# Redesigning a Nanobody Against an Antitoxin from *Enterobacter cloacae* Complex

The target was an antitoxin from *Enterobacter cloacae* complex, and the binder was a nanobody, a single antibody domain with three variable loops (CDR1 to CDR3) on a framework. Every structure and every binding outcome below was computed; none was measured in a laboratory. Residues are numbered sequentially along each chain.

Target sequence: MKSYITVHSCIIGSGNDFEIDYSSDCMHFEKRDKAIKHGLKNQGSDDFNVGVVDDGRLVSLDWMNEVVSSDPDELHKIELAIGLND

Starting binder sequence: QVQLVESGGGLVQAGGSLRLSCAASGRTDDIEIMGWFRQAPGKEREFVAAISWSLHQTYYADSVKGRFTISRDNAKNTVYLQMNSLKPEDTAVYYCAAKLASYRLSSDEKLIYWGQGTQVTVSS

Computed backbone of the complex, before any changes:
């Protein structure tokens, strides 16, 4: 069963170190365009990714309709960071 | 190991523009994010802008939003900082930084690499 979430990111850190901080409200939508509308409403811009979830696992990150990450190691890091299965 | 070489700094009048470049070499396949920091005389180094390698997301400090644009050239492992509407407050040494993905490295490998810095001077 595929579902769609929104994933937000920002930079956190100081002048000597930085990292990407990932977050999501983990609201699951049955269709991509509903997740996109949700992200646009909450963010007020297109500065978010669509996460594709299959059987509780993050299987891609997209920008709008374009897949931008399907790397399992990166997706696992993000899955844990957003607490997808908490 | 990652080596970072900045270029494009210089002297410009307020309201002008400059484009900085940062070319990466070495273990570039493991880069997670690249960005720019700056340090003015007597101040702490501060974040300016960054671009994620995989997410195609860009990030900006509030002080530069709308004036600076970060971009990348996929083929050249190069990141650019287009600086428009420059102000005297933008005067600083600009440093390129790259952070490697920790999940691709052993626990004792260095994650953050810095360039040598390039001077940007904005005259009033």
């Amino acid at each position: 069963m595929k579902s769609y979430i929104t994933v937000h990111s920002c930079i956190i850190g100081s002048g000597n170190d930085f990292e990407i901080d990932y977050s999501s409200d983990c609201m699951h939508f049955e269709k991509r365009d509903k997740a996109i509308k949700h992200g646009l409403k909450n963010q007020g811009s297109d500065d978010f990714n669509v996460g594709v979830v299959d059987d509780g696992r993050l299987v891609s990150l997209d920008w709008m309709n374009e897949v931008v990450s399907s790397d399992p190691d990166e997706l696992h890091k993000i899955e844990l960071a957003i607490g997808l299965n908490d | 190991q990652v080596q970072l070489v900045e270029s494009g700094g210089g002297l410009v009048q307020a309201g002008g523009s400059l484009r900085l470049s940062c070319a990466a070499s070495g273990r570039t396949d493991d880069i997670e994010i690249m960005g720019w920091f700056r340090q003015a005389p007597g101040k702490e180094r501060e974040f300016v802008a960054a671009i994620s390698w995989s997410l195609h997301q860009t990030y900006y400090a509030d002080s530069v939003k709308g004036r600076f644009t970060i971009s990348r050239d996929n083929a050249k492992n190069t990141v650019y900082l287009q600086m428009n509407s420059l102000k005297p407050e933008d005067t600083a040494v600009y440093y390129c930084a790259a952070k490697l993905a920790s999940y691709r490295l052993s626990s004792d490998e260095k994650l953050i690499y810095w360039g040598q810095g390039t001077q940007v001077t904005v005259s009033s």

In the starting model, all three loops and part of the framework touched the target. The binder's Ile33 (CDR1) lay against the target's Ile11, Phe18 and Ile20. In CDR2, Leu55 rested on target Tyr22 and Leu61, while Tyr59 covered Ser9, Cys10 and Ile11 and hydrogen-bonded to Ser9. Charged pairs joined binder Glu32 to target Lys77, Lys99 to Asp17, and Arg104 to Asp71. From the framework, Arg45 and Trp114 reached the target's Gly15 and Asn16.

Each candidate below was built from the best design so far and compared with it.

## Trp53→Leu, Gln57→Lys and Asp108→Gly

This candidate combined two CDR2 swaps, Trp53→Leu and Gln57→Lys, with Asp108→Gly in CDR3. Introduced into the binder, they gave a predicted affinity that was compromised, so the starting design was kept. Neither position 53 nor 108 had a lasting target contact before or after. Gln57 had rested on target Asp47; Lys57 hydrogen-bonded to that residue's backbone instead. Elsewhere, binder Ile33 lost target Ile11, and Phe37 and Arg45 lost contacts with Gly15. Those losses may have outweighed the new bond, but the three swaps cannot be separated.

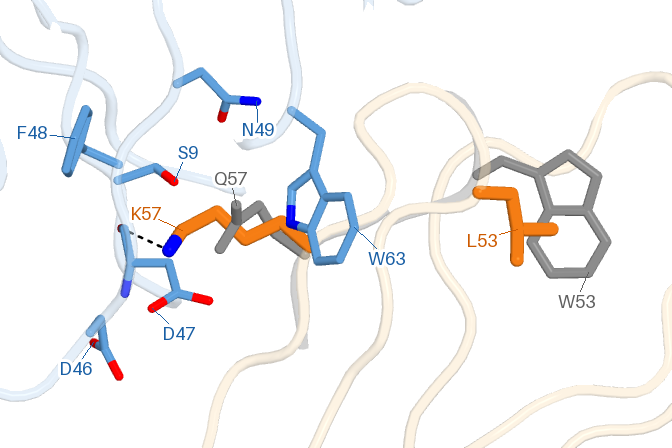
Gln57→Lys and Trp53→Leu near target Asp47, Phe48 and Trp63, with the old side chains in gray, the new in orange and the target's residues in blue. Here and below, any dashes link polar atoms that lie close in one sampled model; the discussion ignores those that don't recur across predictions.

## Thr58→His, Ser102→Glu and Ile112→Tyr

Here Thr58→His in CDR2 joined Ser102→Glu and Ile112→Tyr in CDR3. The variant was predicted to bind the target better, and all three swaps were carried forward. Thr58 had made no lasting contact, whereas His58 lay against target Asp47 and hydrogen-bonded to it through both side chain and backbone. Ile112 had touched only Asp17; Tyr112 also covered Phe18 and hydrogen-bonded to its backbone. Glu102 touched nothing consistently, and Glu32 lost its salt bridge with Lys77. A likely reason for the gain is that the polar, aromatic newcomers could both pack and hydrogen-bond, though the swaps were not tested singly.

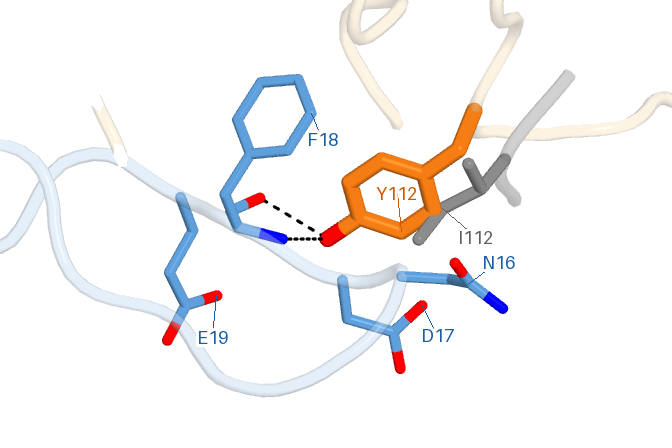
Ile112→Tyr beside target Asp17 and Phe18.

## Ile33→Ala, Leu55→Phe and Tyr103→Leu

The next candidate carried Ile33→Ala in CDR1, Leu55→Phe in CDR2 and Tyr103→Leu in CDR3. In this variant, the binder's modelled hold on the target was far weaker, and the swaps were dropped. Ile33 had filled a patch formed by target Ile11, Phe18, Glu19 and Ile20; Ala33 only grazed Phe18 and Ile20. Phe55 kept the backbone hydrogen bond to Asn49 but exchanged Tyr22 for Leu61, Glu74 and Ile78. Leu103 moved from Asp71 and Glu74 to Asp73 and Lys77. Alanine's small size probably left the patch underfilled, although the other swaps may share the blame.

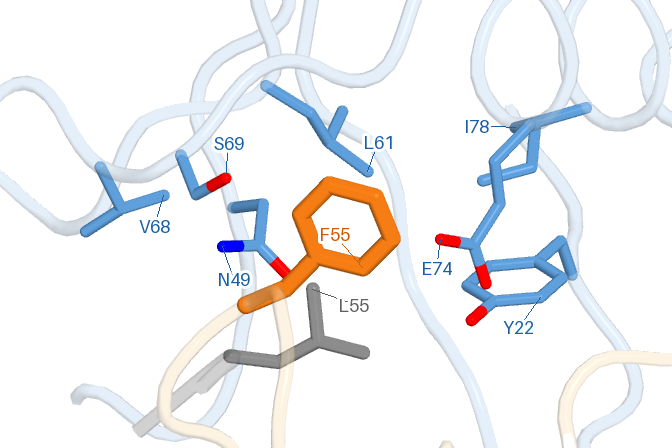
Leu55→Phe near target Tyr22, Asn49, Leu61, Glu74 and Ile78.

## Ser54→Leu, His56→Arg and Ala98→Ile

Two CDR2 swaps, Ser54→Leu and His56→Arg, were paired with Ala98→Ile in CDR3. The binder with these swaps should bind the target about as avidly as the best design so far, which stayed in place. Leu54 made only marginal contact with target Val68 and Ser69, and Ile98 skimmed Phe18 much as Ala98 had. His56 had rested on Trp63; Arg56 instead formed a salt bridge with Glu66 and lay against Val68. Meanwhile, His58 lost its hydrogen bonds to Asp47, and Arg45 lost one to Asn16. The new charge pairing may simply have offset these losses.

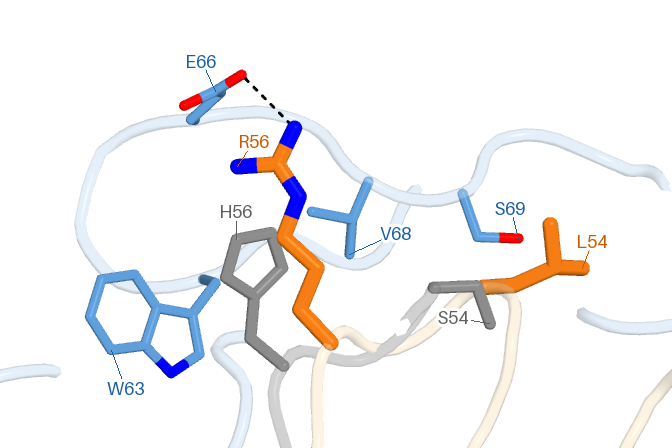
His56→Arg and Ser54→Leu near target Trp63, Glu66, Val68 and Ser69.

## Ile33→Leu, Ser54→Val and His56→Arg

This set held Ile33→Leu in CDR1 with Ser54→Val and His56→Arg in CDR2. Predicted binding of the target deteriorated, and the best design so far was retained. Leu33 still covered target Ile11, Phe18 and Ile20 but lost Glu19. Val54 hardly met Val68 and Ser69. Arg56 again paired with Glu66, this time keeping Trp63, and again His58 lost its hydrogen bonds to Asp47. Leucine is as greasy as isoleucine but shaped differently, so it may have fitted the patch less well; the mixture leaves this unproven.

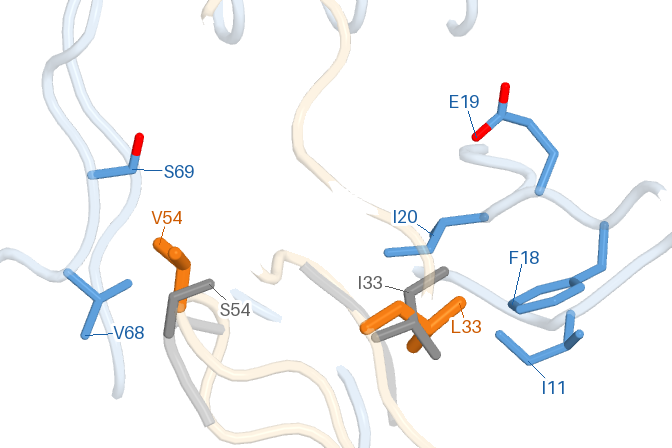
Ile33→Leu and Ser54→Val near target Ile11, Phe18, Glu19, Ile20 and Val68.

## His58→Tyr, Lys99→Asn and Tyr103→Lys

Now His58→Tyr in CDR2 was combined with Lys99→Asn and Tyr103→Lys in CDR3. When these went into the binder, predicted affinity for the target fell, and none was kept. Tyr58 merely brushed target Asp47, without His58's hydrogen bonds. Asn99 stayed against Phe18, gained a hydrogen bond to its backbone and no longer placed a positive charge near Lys77. Lys103 lost Tyr103's contacts with Asp71 and Glu74. Lost polar contact at Asp47 is one plausible cause, not an isolated one.

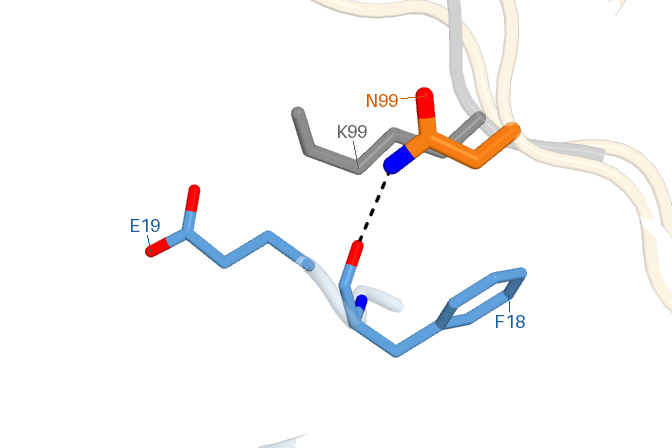
Lys99→Asn beside target Phe18 and Glu19.

## Ala50→Leu, Ser54→Gly and Tyr59→Ser

All three swaps here fell in CDR2: Ala50→Leu, Ser54→Gly and Tyr59→Ser. Introduced together, they gave a predicted affinity that was badly compromised, and the best design so far stood. Leu50 touched target Ile11 and added Phe18, while Gly54, like Ser54, made only slight contact with Val68. Tyr59 had spanned Ser9, Cys10 and Ile11 and hydrogen-bonded to Ser9; Ser59 kept only Ile11, with a hydrogen bond to its backbone. The much smaller side chain probably gave up too much surface, but Leu50 could also have contributed.

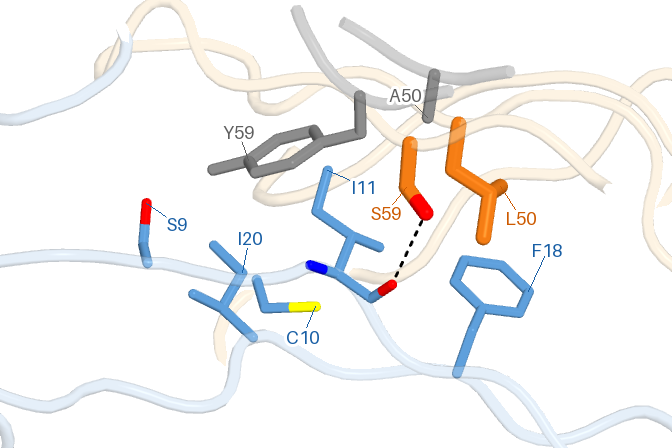
Tyr59→Ser and Ala50→Leu near target Ser9, Cys10, Ile11 and Phe18.

## Asp108→Gly

Asp108→Gly in CDR3 was tried by itself. The variant was predicted to bind the target better, and the swap was carried forward. Neither Asp108 nor Gly108 had a lasting target contact, so the contacts do not explain the gain. The swap had appeared earlier in a losing group, but here its effect was isolated, on a background that already held His58, Glu102 and Tyr112.

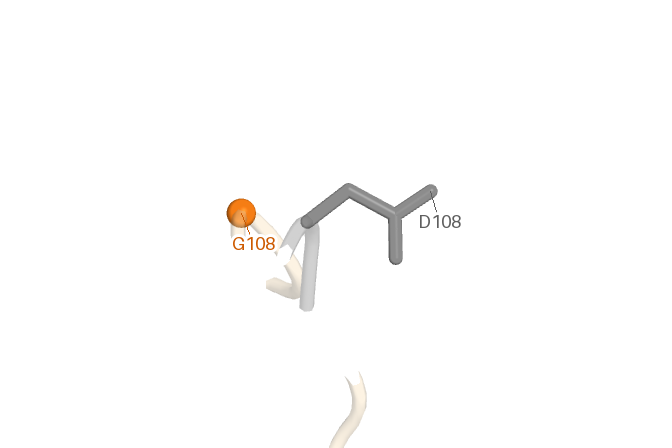
Asp108→Gly, with no target residue close enough to be drawn.

## Ser52→Phe, Leu55→Tyr and Tyr103→Trp

Larger aromatic side chains entered at three places: Ser52→Phe and Leu55→Tyr in CDR2, and Tyr103→Trp in CDR3. In this variant, the binder's predicted hold on the target was much weaker, and the swaps were discarded. Before them, Ser52 had skirted target Ile20, Leu55 had covered Tyr22 and Asn49, and Tyr103 had lain against Asp71. The model found no dependable placement for the variant, so its new contacts cannot be read. Added bulk may have crowded the interface, but which swap was responsible is unknown.

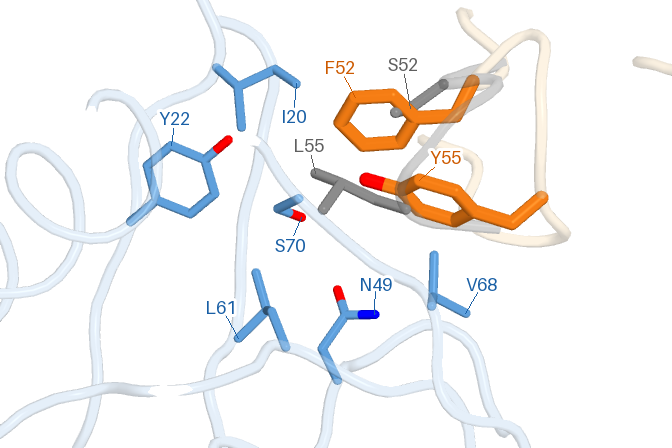
Leu55→Tyr and Ser52→Phe, laid onto the earlier design's pose, near target Ile20, Tyr22, Asn49 and Leu61.

## Leu55→Gln, Tyr59→His and Tyr112→Leu

This candidate brought Leu55→Gln and Tyr59→His in CDR2 together with Tyr112→Leu in CDR3. It should bind the target far less avidly than the best design so far, which was kept. Gln55 hydrogen-bonded to target Tyr22 and Glu74 but lost Leu55's packing and its backbone bond to Asn49. His59 retained Ile11 alone. Leu112 still covered Asp17 and Phe18, without the hydrogen bond to Phe18's backbone. The new polar contacts apparently did not repay the losses, which are spread over all three positions.

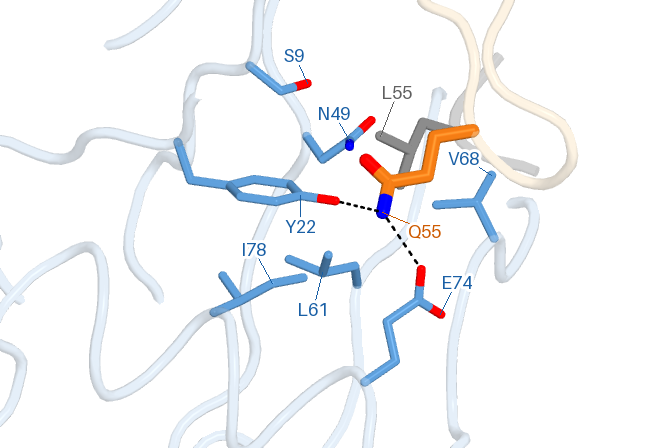
Leu55→Gln near target Tyr22, Asn49, Leu61 and Glu74.

## Ile33→Leu, His56→Arg and Gln57→Lys

Ile33→Leu in CDR1 returned with His56→Arg and Gln57→Lys in CDR2. Predicted binding of the target deteriorated sharply, and the best design so far was unchanged. Leu33 kept target Ile11, Phe18 and Ile20, and Arg56 paired with Glu66 but left Trp63. Gln57 had touched Asp47 and Phe48 and hydrogen-bonded to Asn49 and to Phe48's backbone; Lys57 kept only Asp47. Binder residues 55 and 58 also lost hydrogen bonds to Asn49 and Asp47. New charge pairing seems not to have compensated for this scattered loss.

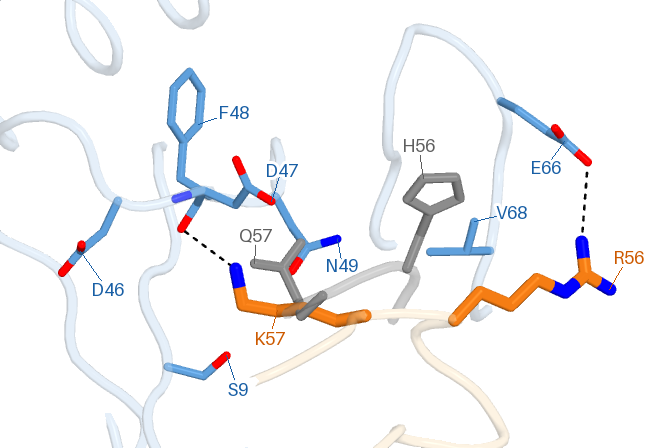
Gln57→Lys and His56→Arg near target Asp47, Phe48, Asn49 and Glu66.

## Tyr59→Asp, Tyr103→Arg and Tyr112→Arg

Three tyrosines were replaced by charged residues: Tyr59→Asp in CDR2, and Tyr103→Arg and Tyr112→Arg in CDR3. With these in the binder, predicted affinity for the target fell steeply, and they were not adopted. Arg103 formed salt bridges with target Asp71 and Glu74, and Arg112 formed one with Asp17 while keeping the hydrogen bond to Phe18's backbone. Asp59, however, lost Ser9, and Ile33 lost Ile11. A small, charged aspartate is a poor substitute for tyrosine beside Cys10 and Ile11, which may explain why the salt bridges did not rescue the design.

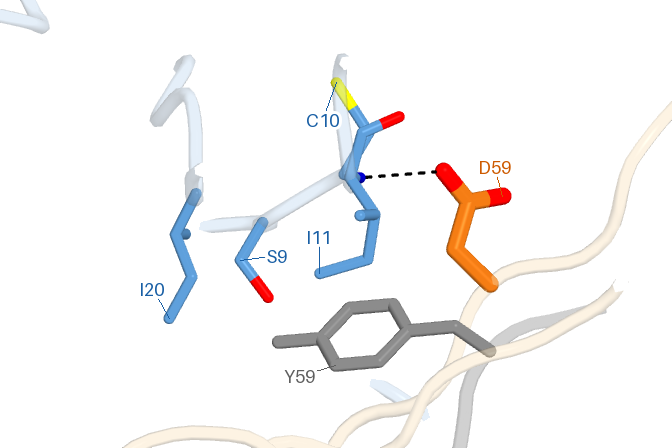
Tyr59→Asp near target Ser9, Cys10, Ile11 and Ile20.

## Leu55→Ser

A single CDR2 swap, Leu55→Ser, came next. Introduced into the binder, it gave a predicted affinity that was severely compromised, and Leu55 stayed. Leu55 had covered target Tyr22 and Asn49, with its backbone hydrogen-bonded to Asn49. No reliable placement emerged for the variant, so Ser55's contacts are unknown. Because nothing else changed, the loss belongs to this swap; serine is probably too small and polar to replace leucine there.

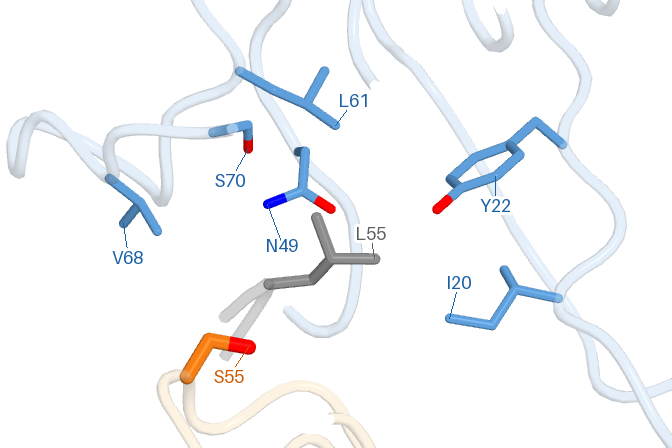
Leu55→Ser, laid onto the earlier design's pose, near target Tyr22, Asn49 and Leu61.

## Ser54→Val, Gln57→Lys and His58→Thr

Again three CDR2 positions changed: Ser54→Val, Gln57→Lys and His58→Thr. The variant was predicted to bind the target far worse, and the best design so far held its place. Val54 lay against target Glu74, and Lys57 formed a salt bridge with Asp47 but lost Phe48 and Asn49. Thr58 had no lasting contact, so His58's hydrogen bonds to Asp47 disappeared. One salt bridge was probably a poor exchange for several contacts, though no single swap can be blamed.

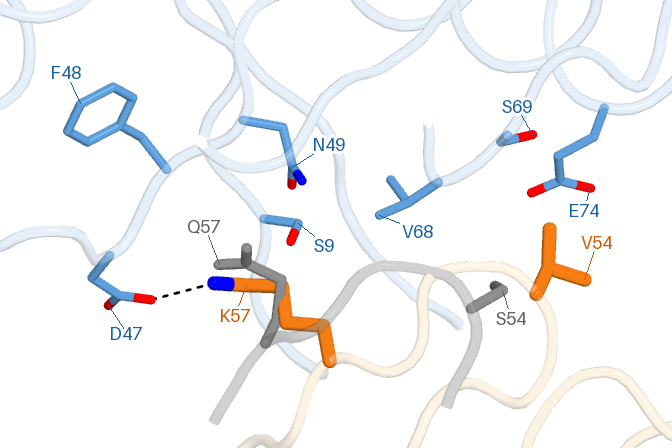
Gln57→Lys and Ser54→Val near target Asp47, Phe48, Asn49 and Glu74.

## Gln57→Tyr, Tyr59→Ile and Tyr103→Asn

Gln57→Tyr and Tyr59→Ile in CDR2 were joined by Tyr103→Asn in CDR3. In this variant, the binder's modelled hold on the target was far weaker, and the swaps went no further. The earlier Gln57 had bridged target Asp47, Phe48 and Asn49, Tyr59 had covered Ser9 to Ile11, and Tyr103 had touched Asp71. With no trustworthy pose for the variant, the replacements cannot be judged by contact. Isoleucine cannot make tyrosine's side-chain hydrogen bond to Ser9, which may be part of the loss.

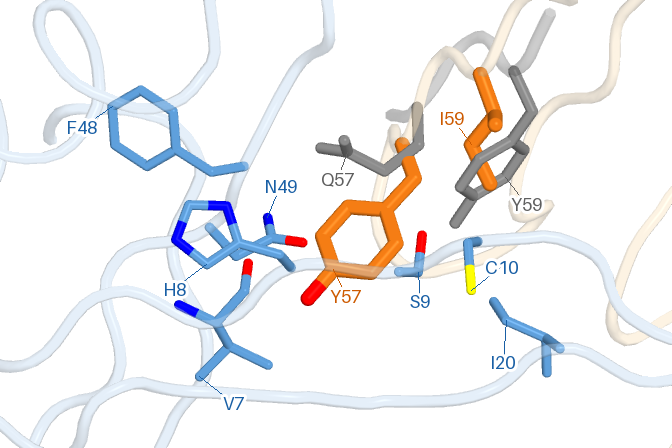
Gln57→Tyr and Tyr59→Ile near target Ser9, Cys10, Phe48 and Asn49.

## Asp30→Ser, Ser54→Arg and Arg104→Ser

One swap fell in each loop: Asp30→Ser in CDR1, Ser54→Arg in CDR2 and Arg104→Ser in CDR3. The binder with these swaps should bind the target more avidly than the best design so far, and all three were carried forward. Ser54 had only skimmed target Val68, while Arg54 lay firmly against it. Positions 30 and 104 had no lasting contact before or after. Trp114 gained a hydrogen bond to Asn16's backbone. Arginine's longer side chain may have helped by covering more of Val68, but the credit cannot be divided.

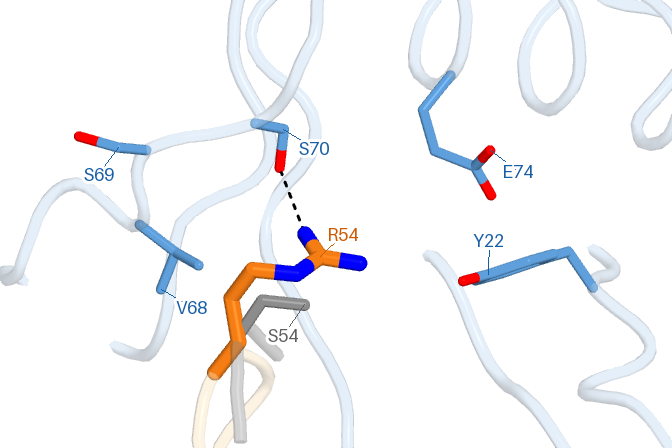
Ser54→Arg near target Val68, Ser69 and Glu74.

## His58→Tyr, Tyr59→Glu and Tyr103→Asp

This candidate paired His58→Tyr and Tyr59→Glu in CDR2 with Tyr103→Asp in CDR3. Predicted binding of the target deteriorated greatly, and the best design so far was left intact. His58 had held target Asp47, Tyr59 had covered Ser9, Cys10 and Ile11, and Tyr103 had rested on Asp71. The variant had no dependable pose to show what replaced them. Negative charge placed near acidic Asp71 would be expected to repel, a possible contributor among the three.

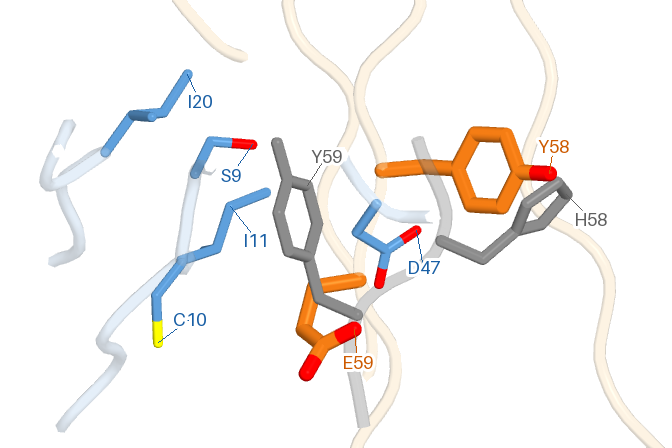
Tyr59→Glu and His58→Tyr near target Ser9, Cys10, Ile11 and Asp47.

## The final design

The overall best was the design carrying Asp30→Ser, Ser54→Arg, Thr58→His, Ser102→Glu, Arg104→Ser, Asp108→Gly and Ile112→Tyr. Its predicted binding was far better than the starting design's, and its modelled interface was confident. In that model, Glu102 formed a salt bridge with target Lys77, while Glu32 sat uncomfortably close to the like-charged Glu74.

Final binder sequence: QVQLVESGGGLVQAGGSLRLSCAASGRTDSIEIMGWFRQAPGKEREFVAAISWRLHQHYYADSVKGRFTISRDNAKNTVYLQMNSLKPEDTAVYYCAAKLAEYSLSSGEKLYYWGQGTQVTVSS

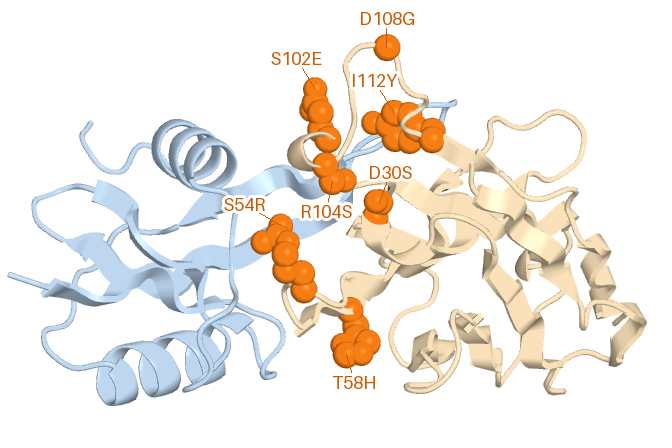
The whole final complex, with the target in pale blue, the binder in pale orange and the side chains that differ from the start as orange spheres.

## What this target wants from a binder

The predictions favor a greasy, well-filled centre. Position 55 gives the clearest lesson: leucine suits target Tyr22 and Asn49, serine alone was very costly, and groups containing phenylalanine, tyrosine or glutamine there also fared far worse. Isoleucine at 33 suits the patch of Ile11, Phe18 and Ile20; alanine and leucine appeared only in losing groups.

Around that centre, the predictions favor side chains that pack and hydrogen-bond together. Tyrosine at 59 serves Ser9, Cys10 and Ile11, and every group that replaced it did far worse. Histidine at 58 for Asp47, glutamine at 57 for Asp47 to Asn49, and tyrosine at 112 for Asp17 and Phe18 look similarly valuable, as does tyrosine at 103 near Asp71, though none was isolated. Arginine at 54 is promising beside Val68, with the same doubt.

The target's acidic residues tempt a designer to add positive charge, yet new salt bridges at 56, 57, 103 and 112 never brought a predicted gain. It seems wise to avoid buying charge pairs with lost packing, and to avoid acidic residues at 59 and 103. Finally, glycine at 108 helped on its own without touching the target, a reminder that contacts do not explain everything.